Scientist: The target is tRNA 2-thiouridine synthesizing protein A, from Gammaproteobacteria: MDSSQLKIVTIDAIGQPCPMPLLMLKRALKANSITETKFHLISSDENSEVDILRYCQLHHLQCRFQMISDHEFHYEIAQNMQD

The starting nanobody, numbered sequentially along its chain, is: EVQLVESGGGLVQTGGSLRLSCTASGSISSFYIMGWYRQVPGTQYELVAGIRSDGNLLYEDSVKGRFTISRDNAKNTLYLQMNSLKPEDTGMYYCAGFDLASDLDSWGQGTQVTVSS

Predicted starting complex, target first:
Amino acid sequence: MDSSQLKIVTIDAIGQPCPMPLLMLKRALKANSITETKFHLISSDENSEVDILRYCQLHHLQCRFQMISDHEFHYEIAQNMQD
Amino acid sequence: EVQLVESGGGLVQTGGSLRLSCTASGSISSFYIMGWYRQVPGTQYELVAGIRSDGNLLYEDSVKGRFTISRDNAKNTLYLQMNSLKPEDTGMYYCAGFDLASDLDSWGQGTQVTVSS
Repeated sequence: MDSSQLKIVTIDAIGQPCPMPLLMLKRALKANSITETKFHLISSDENSEVDILRYCQLHHLQCRFQMISDHEFHYEIAQNMQD
Repeated sequence: EVQLVESGGGLVQTGGSLRLSCTASGSISSFYIMGWYRQVPGTQYELVAGIRSDGNLLYEDSVKGRFTISRDNAKNTLYLQMNSLKPEDTGMYYCAGFDLASDLDSWGQGTQVTVSS
């Protein structure tokens, strides 16, 4: 499969308190093949950044964080291709 | 499976204090985070206060300086000391613990806090 053809799974965690965005991410990771999927998580909870970034680091996932506003945070999560 | 049971809720006047307790049927040291959540009917849950496994503390802005979360791992108990209570603190308070290794979340039954003017 061409890596440019990865499906995108969006995880809408707006309005969910810490640590629910992380739990929703874990559920999505279990339900989808990590080799075929890029995950886009959207959260309004500033307290979940530490949880998500720490989780990705511990599990060797690439994670790109972007703060859109004080109430909207985006995370792009994918298999670490540098392994 | 860890069961959580809250106690300490009740009716109190504005400016009063309550201490909530959450007792677990097993070890709480494995939880990545434990916290107190509140719900006003018709609203989503809000994190009031939390404590991560590394000791990092979280507080909702509206309760900072008034509420204190703590835990006693030897007693498997989480506490919330609530001082200077306001009518807007009224709600059902839930204790919850989240175990990342097993993907399990544990929730208590809730304890009602009602603050009268």

Colleague: All structures and binding effects here are a model's predictions, presumably reasonable guesses, and none is measured.

Scientist: The first step is Y32F/F98Y. The binder's Tyr32, in CDR1, hydrogen-bonds to target Asp51, and its Phe98, in CDR3, rests against target Pro19 and Leu23. Is the mutant a worse binder than the starting design?

Colleague: Yes, it is predicted to bind far worse, and no reliable complex emerges. Removing one hydroxyl forfeits a hydrogen bond, while adding the other puts a polar group beside a nonpolar patch. Either could be responsible.

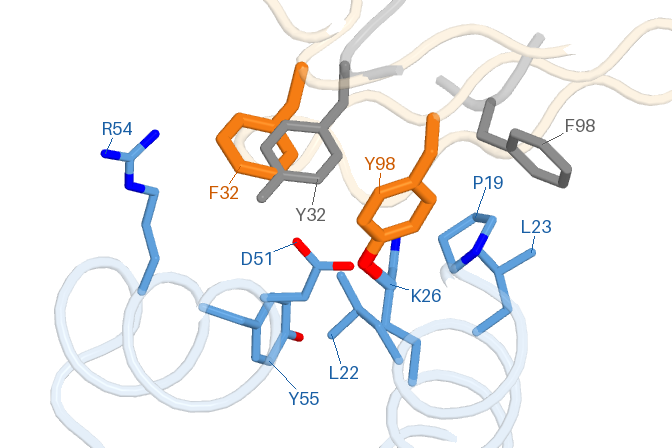
Y32F/F98Y, with old side chains gray, new ones orange and target residues blue, including Pro19, Leu23 and Asp51. These views use one predicted model apiece and draw its polar contacts as dashes; the discussion ignores those that don't recur across predictions.

Scientist: Next is D54L/D103E. Binder Asp54, in CDR2, forms a salt bridge with target Arg54, and binder Asp103, in CDR3, pairs with target Lys26 and Lys30. Is it correct that this outperforms the running best?

Colleague: No, predicted performance is on par, so the starting design stays. Leu54 only grazes target Arg54. Glu103 keeps the bridge to target Lys30 and makes a backbone hydrogen bond with Arg27, while binder Tyr32 gains nonpolar contacts. The lost bridges seem dispensable, or else compensated.

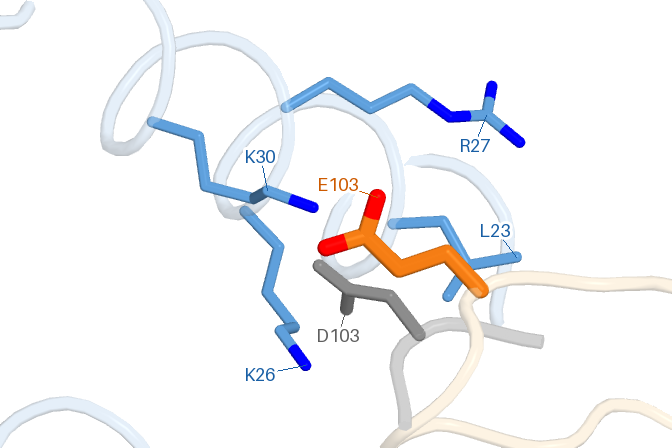
D103E beside target Leu23, Lys26, Arg27 and Lys30.

Scientist: R52G/D103N changes binder Asp103 and CDR2's Arg52, which bonds to the backbone of target Asn47 and pairs with Asp51. Assess whether it damages binding.

Colleague: It does; predicted binding suffers badly, with no dependable placement. Glycine cannot reach target Asp51 and asparagine cannot form salt bridges, so both may contribute.

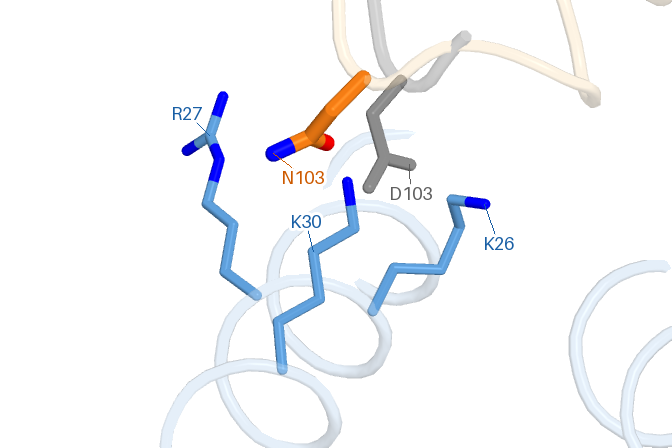
D103N laid onto the earlier pose, near target Lys26, Arg27 and Lys30.

Scientist: In S53G/L100I, binder Ser53 in CDR2 has no steady target contact, while Leu100 in CDR3 touches target Leu22 and Lys26. Does this represent an improvement?

Colleague: Yes, a predicted improvement, and it becomes the running best. Ile100 meets target Pro19, Leu22 and Leu23 and retains a backbone hydrogen bond with Lys26. Binder Asp103 trades target Lys26 for Arg27. Isoleucine's branching may suit this nonpolar patch, though Gly53, still without steady contact, could help by letting its loop adjust.

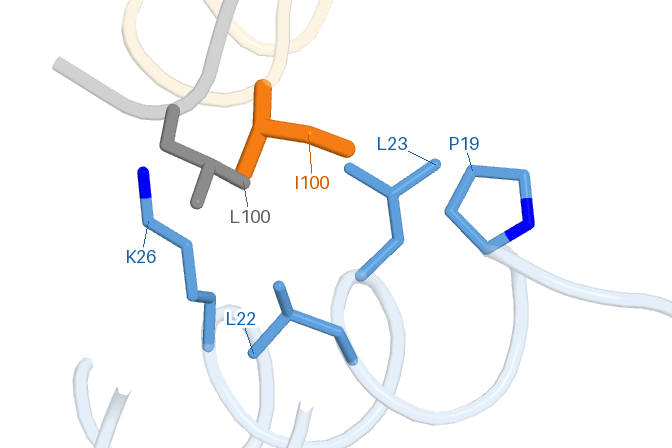
L100I among target Pro19, Leu22, Leu23 and Lys26.

Scientist: Now I33F/D103M. Binder Ile33, in CDR1, touches target Pro19, and binder Asp103 pairs with target Arg27. Is this predicted to strengthen or weaken binding?

Colleague: It is predicted to strengthen it, and both mutations carry forward. Phe33 covers target Cys18 as well as Pro19. Met103 lies along target Lys26, Arg27 and Lys30, while binder Asp105 takes over the Arg27 salt bridge. Lysine and arginine have long hydrocarbon stems, so methionine, like the new ring, plausibly buries more nonpolar surface.

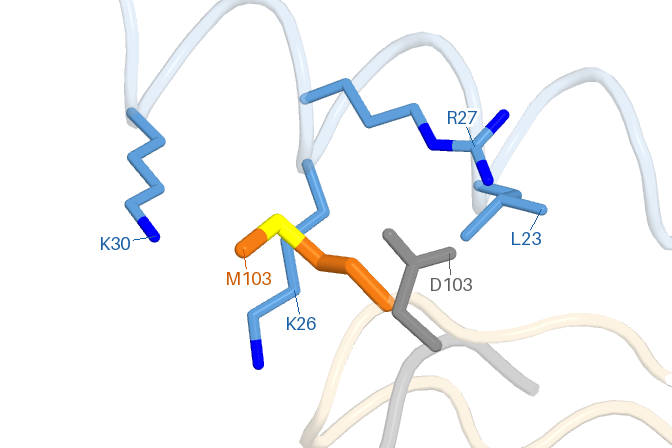
D103M alongside target Leu23, Lys26, Arg27 and Lys30.

Scientist: F98L/L104V alters CDR3, where Phe98 now contacts target Pro19, Met20 and Leu23, and binder Leu104 just brushes that leucine. Is this a worse binder than the running best?

Colleague: Yes, far worse in the prediction, which settles on no clear arrangement. I suspect leucine cannot replace the broad ring at 98, although Val104 is not cleared.

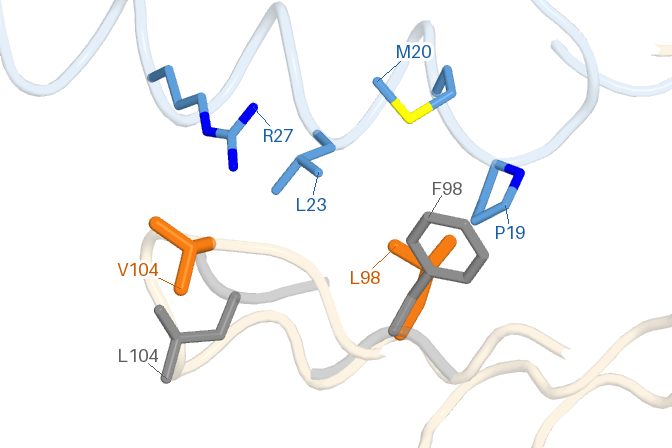
F98L/L104V laid onto the earlier pose, near target Pro19, Met20, Leu23 and Arg27.

Scientist: Take Y32R/L58V. Binder Tyr32 contacts target Pro19, Leu22 and Asp51, and CDR2's Leu58 contacts target Cys18 and Asn47. Is it fair to say this outperforms the running best?

Colleague: No, it is predicted to underperform greatly, and its contacts are uncertain. Arginine might pair with target Asp51 but probably cannot reproduce tyrosine's ring packing. The shorter valine may also fall short of its partners.

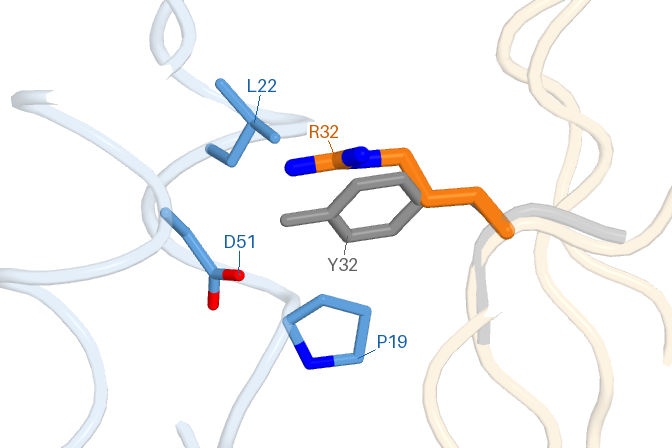
Y32R laid onto the earlier pose, near target Pro19, Leu22 and Asp51.

Scientist: L58F/I100V enlarges binder Leu58, beside target Cys18 and Asn47, and trims binder Ile100, against target Leu22 and Leu23. Assess whether that harms binding.

Colleague: It does; computed binding suffers severely, and no trustworthy complex appears. Crowding at 58 or lost packing at 100 could explain it.

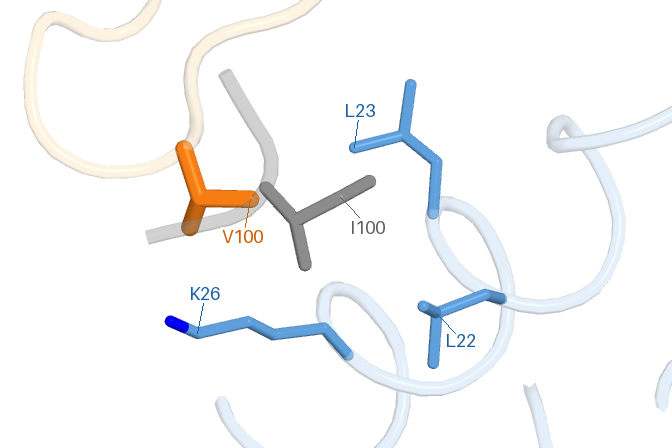
I100V laid onto the earlier pose, near target Leu22, Leu23 and Lys26.

Scientist: Consider R52Y/S102N. Binder Arg52 engages target Asn47, Val50 and Asp51, whereas CDR3's Ser102 has no lasting contact. Is this an improvement?

Colleague: Yes, modelled binding improves, and both mutations join the running best. Tyr52 leans against target Asp51 and hydrogen-bonds to it, and binder Ile100 gains packing against target Lys26. Asn102 makes no steady contact, so tyrosine is the likelier contributor, though it is not isolated. A salt bridge to Asp51 appears unnecessary.

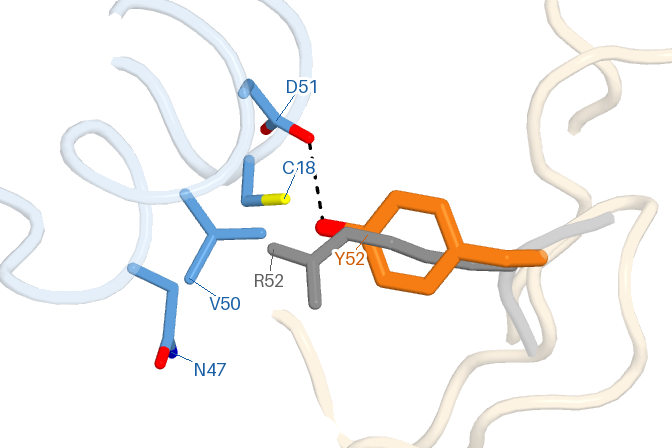
R52Y with target Cys18, Asn47, Val50 and Asp51.

Scientist: L58D/F98R puts charges at binder Leu58, against target Asn47, and binder Phe98, over target Pro19, Met20 and Leu23. Should binding strengthen or weaken?

Colleague: It is predicted to weaken sharply, without a convincing bound position. Burying arginine on a nonpolar patch is probably costly, as may be stripping water from the aspartate.

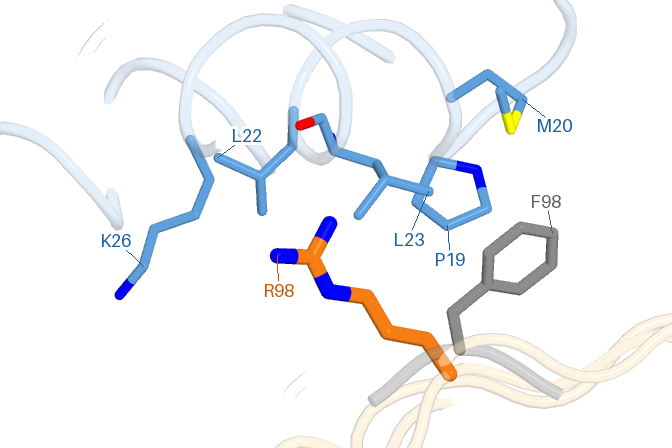
F98R laid onto the earlier pose, near target Pro19, Met20 and Leu23.

Scientist: D54N/L58F replaces the binder's partners for target Arg54 and Asn47, respectively. Does it bind worse than the running best?

Colleague: Yes, it is expected to bind far worse, and its placement is unresolved. Losing binder Asp54 is tolerated in D54L/D103E, whereas both variants with Phe58 fare poorly, which points tentatively to the bulky ring.

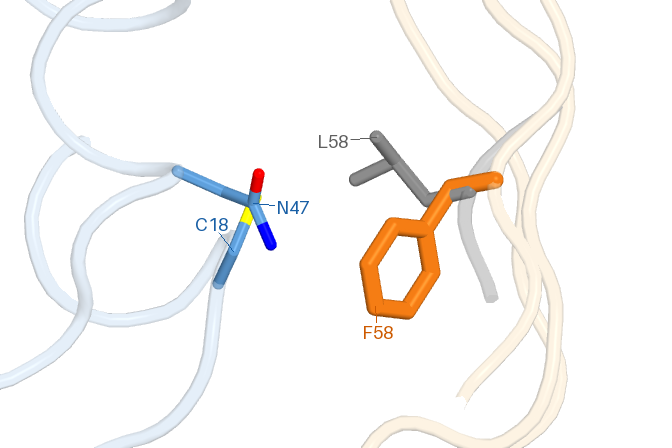
L58F next to target Cys18 and Asn47.

Scientist: Y32I/F33L changes CDR1, where Tyr32 meets target Pro19, Leu22 and Asp51, and binder Phe33 covers target Cys18 and Pro19. Is it correct that this beats the running best?

Colleague: No, its predicted binding falls far below. Ile32 makes no steady contact, and Leu33 reaches only target Pro19. Despite some gains elsewhere, CDR2 loses its bonds to target Asp51 and Arg54 and its contact with Asn47. The rings may therefore help seat the neighboring loop too.

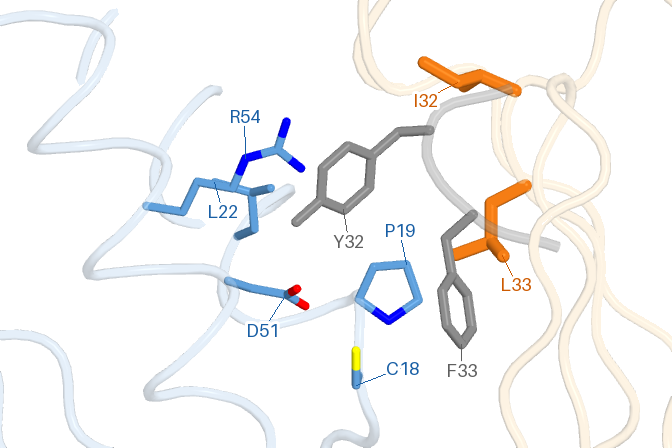
Y32I/F33L with target Cys18, Pro19, Leu22, Asp51 and Arg54.

Scientist: In F98L/L104Y, binder Phe98 sits over target Pro19, Met20 and Leu23, and binder Leu104 skims target Leu23 and Arg27. Assess whether the pair damages binding.

Colleague: It does; predicted binding drops steeply, leaving no reliable contacts to inspect. Leu98 fares poorly with either a smaller or a larger residue at 104, which adds to the suspicion that the Phe98 ring matters.

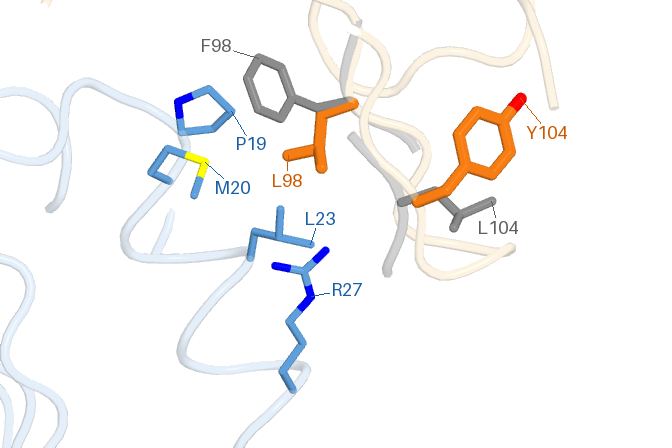
F98L/L104Y laid onto the earlier pose, near target Pro19, Met20, Leu23 and Arg27.

Scientist: I100L/M103D restores two starting residues. Binder Ile100 touches target Leu22, Leu23 and Lys26, and binder Met103 lines target Lys26, Arg27 and Lys30. Is that an improvement?

Colleague: No, a predicted regression. Asp103 forms salt bridges with target Lys26 and Lys30, but binder positions 98 and 100 both lose target Leu23. Exposed charge pairs apparently do not repay the lost nonpolar packing.

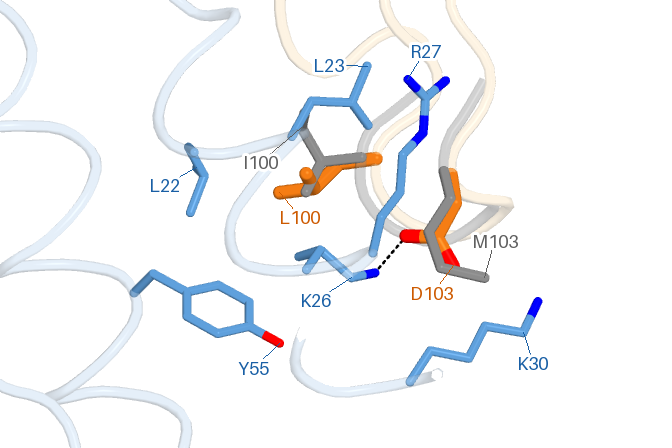
I100L/M103D beside target Leu22, Leu23, Lys26, Arg27 and Lys30.

Scientist: I100N/D105S changes that same binder Ile100 and CDR3's Asp105, which touches target Leu23 and pairs with Arg27. Is the prediction stronger or weaker binding?

Colleague: Much weaker binding is predicted, with no well-defined complex. Asparagine probably suits the target's leucines poorly, and serine cannot keep the salt bridge. The two effects cannot be separated.

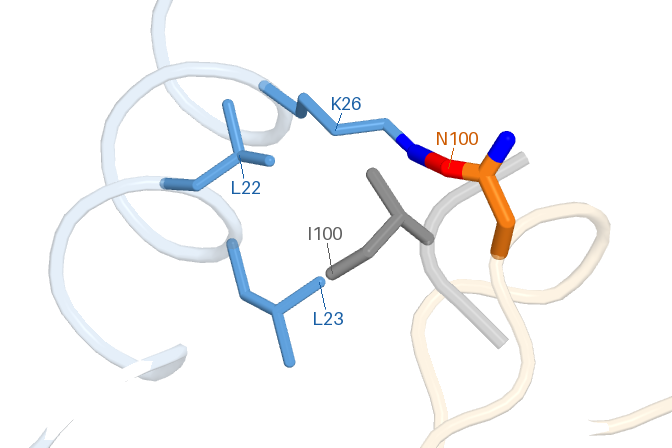
I100N near target Leu22, Leu23 and Lys26.

Scientist: Y32L/F98L swaps two binder rings that share target Pro19, with Tyr32 also bonding to target Asp51. Is the result a worse binder than the running best?

Colleague: Yes, it is computed to bind far worse and cannot be placed with confidence. Leucine is hydrophobic but lacks a flat face and a hydroxyl, suggesting that greasiness alone is insufficient here.

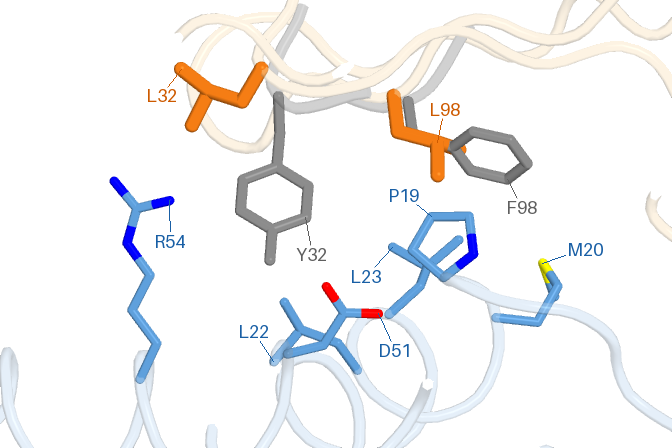
Y32L/F98L laid onto the earlier pose, near target Pro19, Met20, Leu22, Leu23 and Asp51.

Scientist: Y52H/L104W alters binder Tyr52, bonded to target Asp51, and binder Leu104, at the fringe of target Leu23 and Arg27. Would you say it outperforms the running best?

Colleague: No, it is predicted to underperform. His52 scarcely reaches target Asp51, Trp104 stays marginal, and binder Phe98 loses target Leu23. Histidine may be too short to replace tyrosine, and tryptophan may disturb CDR3.

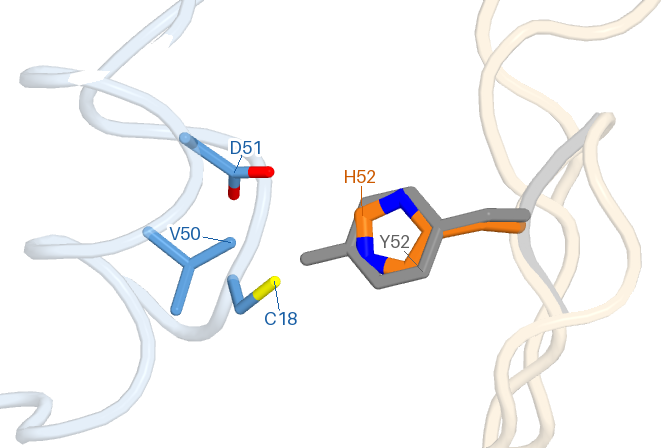
Y52H with target Cys18, Val50 and Asp51.

Scientist: D54H/L58D replaces binder Asp54, paired with target Arg54, and binder Leu58, resting on target Asn47. Assess whether binding is damaged.

Colleague: It is; predicted binding suffers greatly. Asp58 hydrogen-bonds to target Asn47, but His54 has no steady partner and binder Ile100 loses its packing against target Lys26. The new bond probably cannot offset leucine's lost packing and the missing salt bridge.

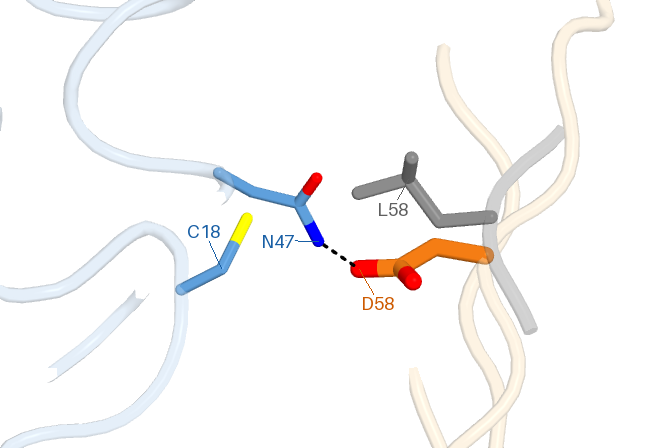
L58D next to target Cys18 and Asn47.

Scientist: Which design is best overall?

Colleague: The one carrying I33F/R52Y/S53G/L100I/S102N/D103M, which has a confidently modelled interface and is predicted to bind far better than the start: EVQLVESGGGLVQTGGSLRLSCTASGSISSFYFMGWYRQVPGTQYELVAGIYGDGNLLYEDSVKGRFTISRDNAKNTLYLQMNSLKPEDTGMYYCAGFDIANMLDSWGQGTQVTVSS

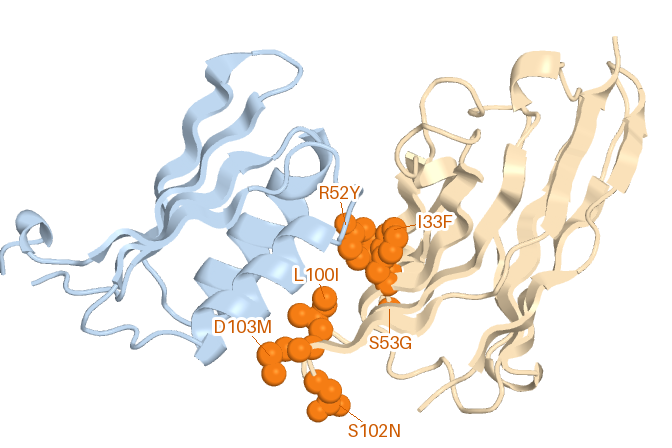
The whole final complex, with the target pale blue, the binder pale orange and side chains that differ from the start as orange spheres.

Scientist: So what does this target want from a binder?

Colleague: The predictions favor close nonpolar cover of target Cys18, Pro19, Met20, Leu22 and Leu23, supplied by aromatic rings at binder positions 32, 33 and 98 and isoleucine at 100. Framework Tyr37 and Gln44, never varied, contact the target's adjoining loop.

At target Asp51, they favor hydrogen bonds from binder Tyr32 and Tyr52, with binder Leu58 against nearby target Asn47. Along the target's basic helix, they favor binder Met103 on the side-chain stems and binder Asp105 paired with target Arg27. The salt bridge from binder Asp54 looks more negotiable.

They argue against aliphatic or charged replacements for the binder's rings, a shortened side chain at 52, a smaller or polar one at 100, and valine, phenylalanine or aspartate at 58. Because the mutations come in pairs, each single-position preference remains an inference.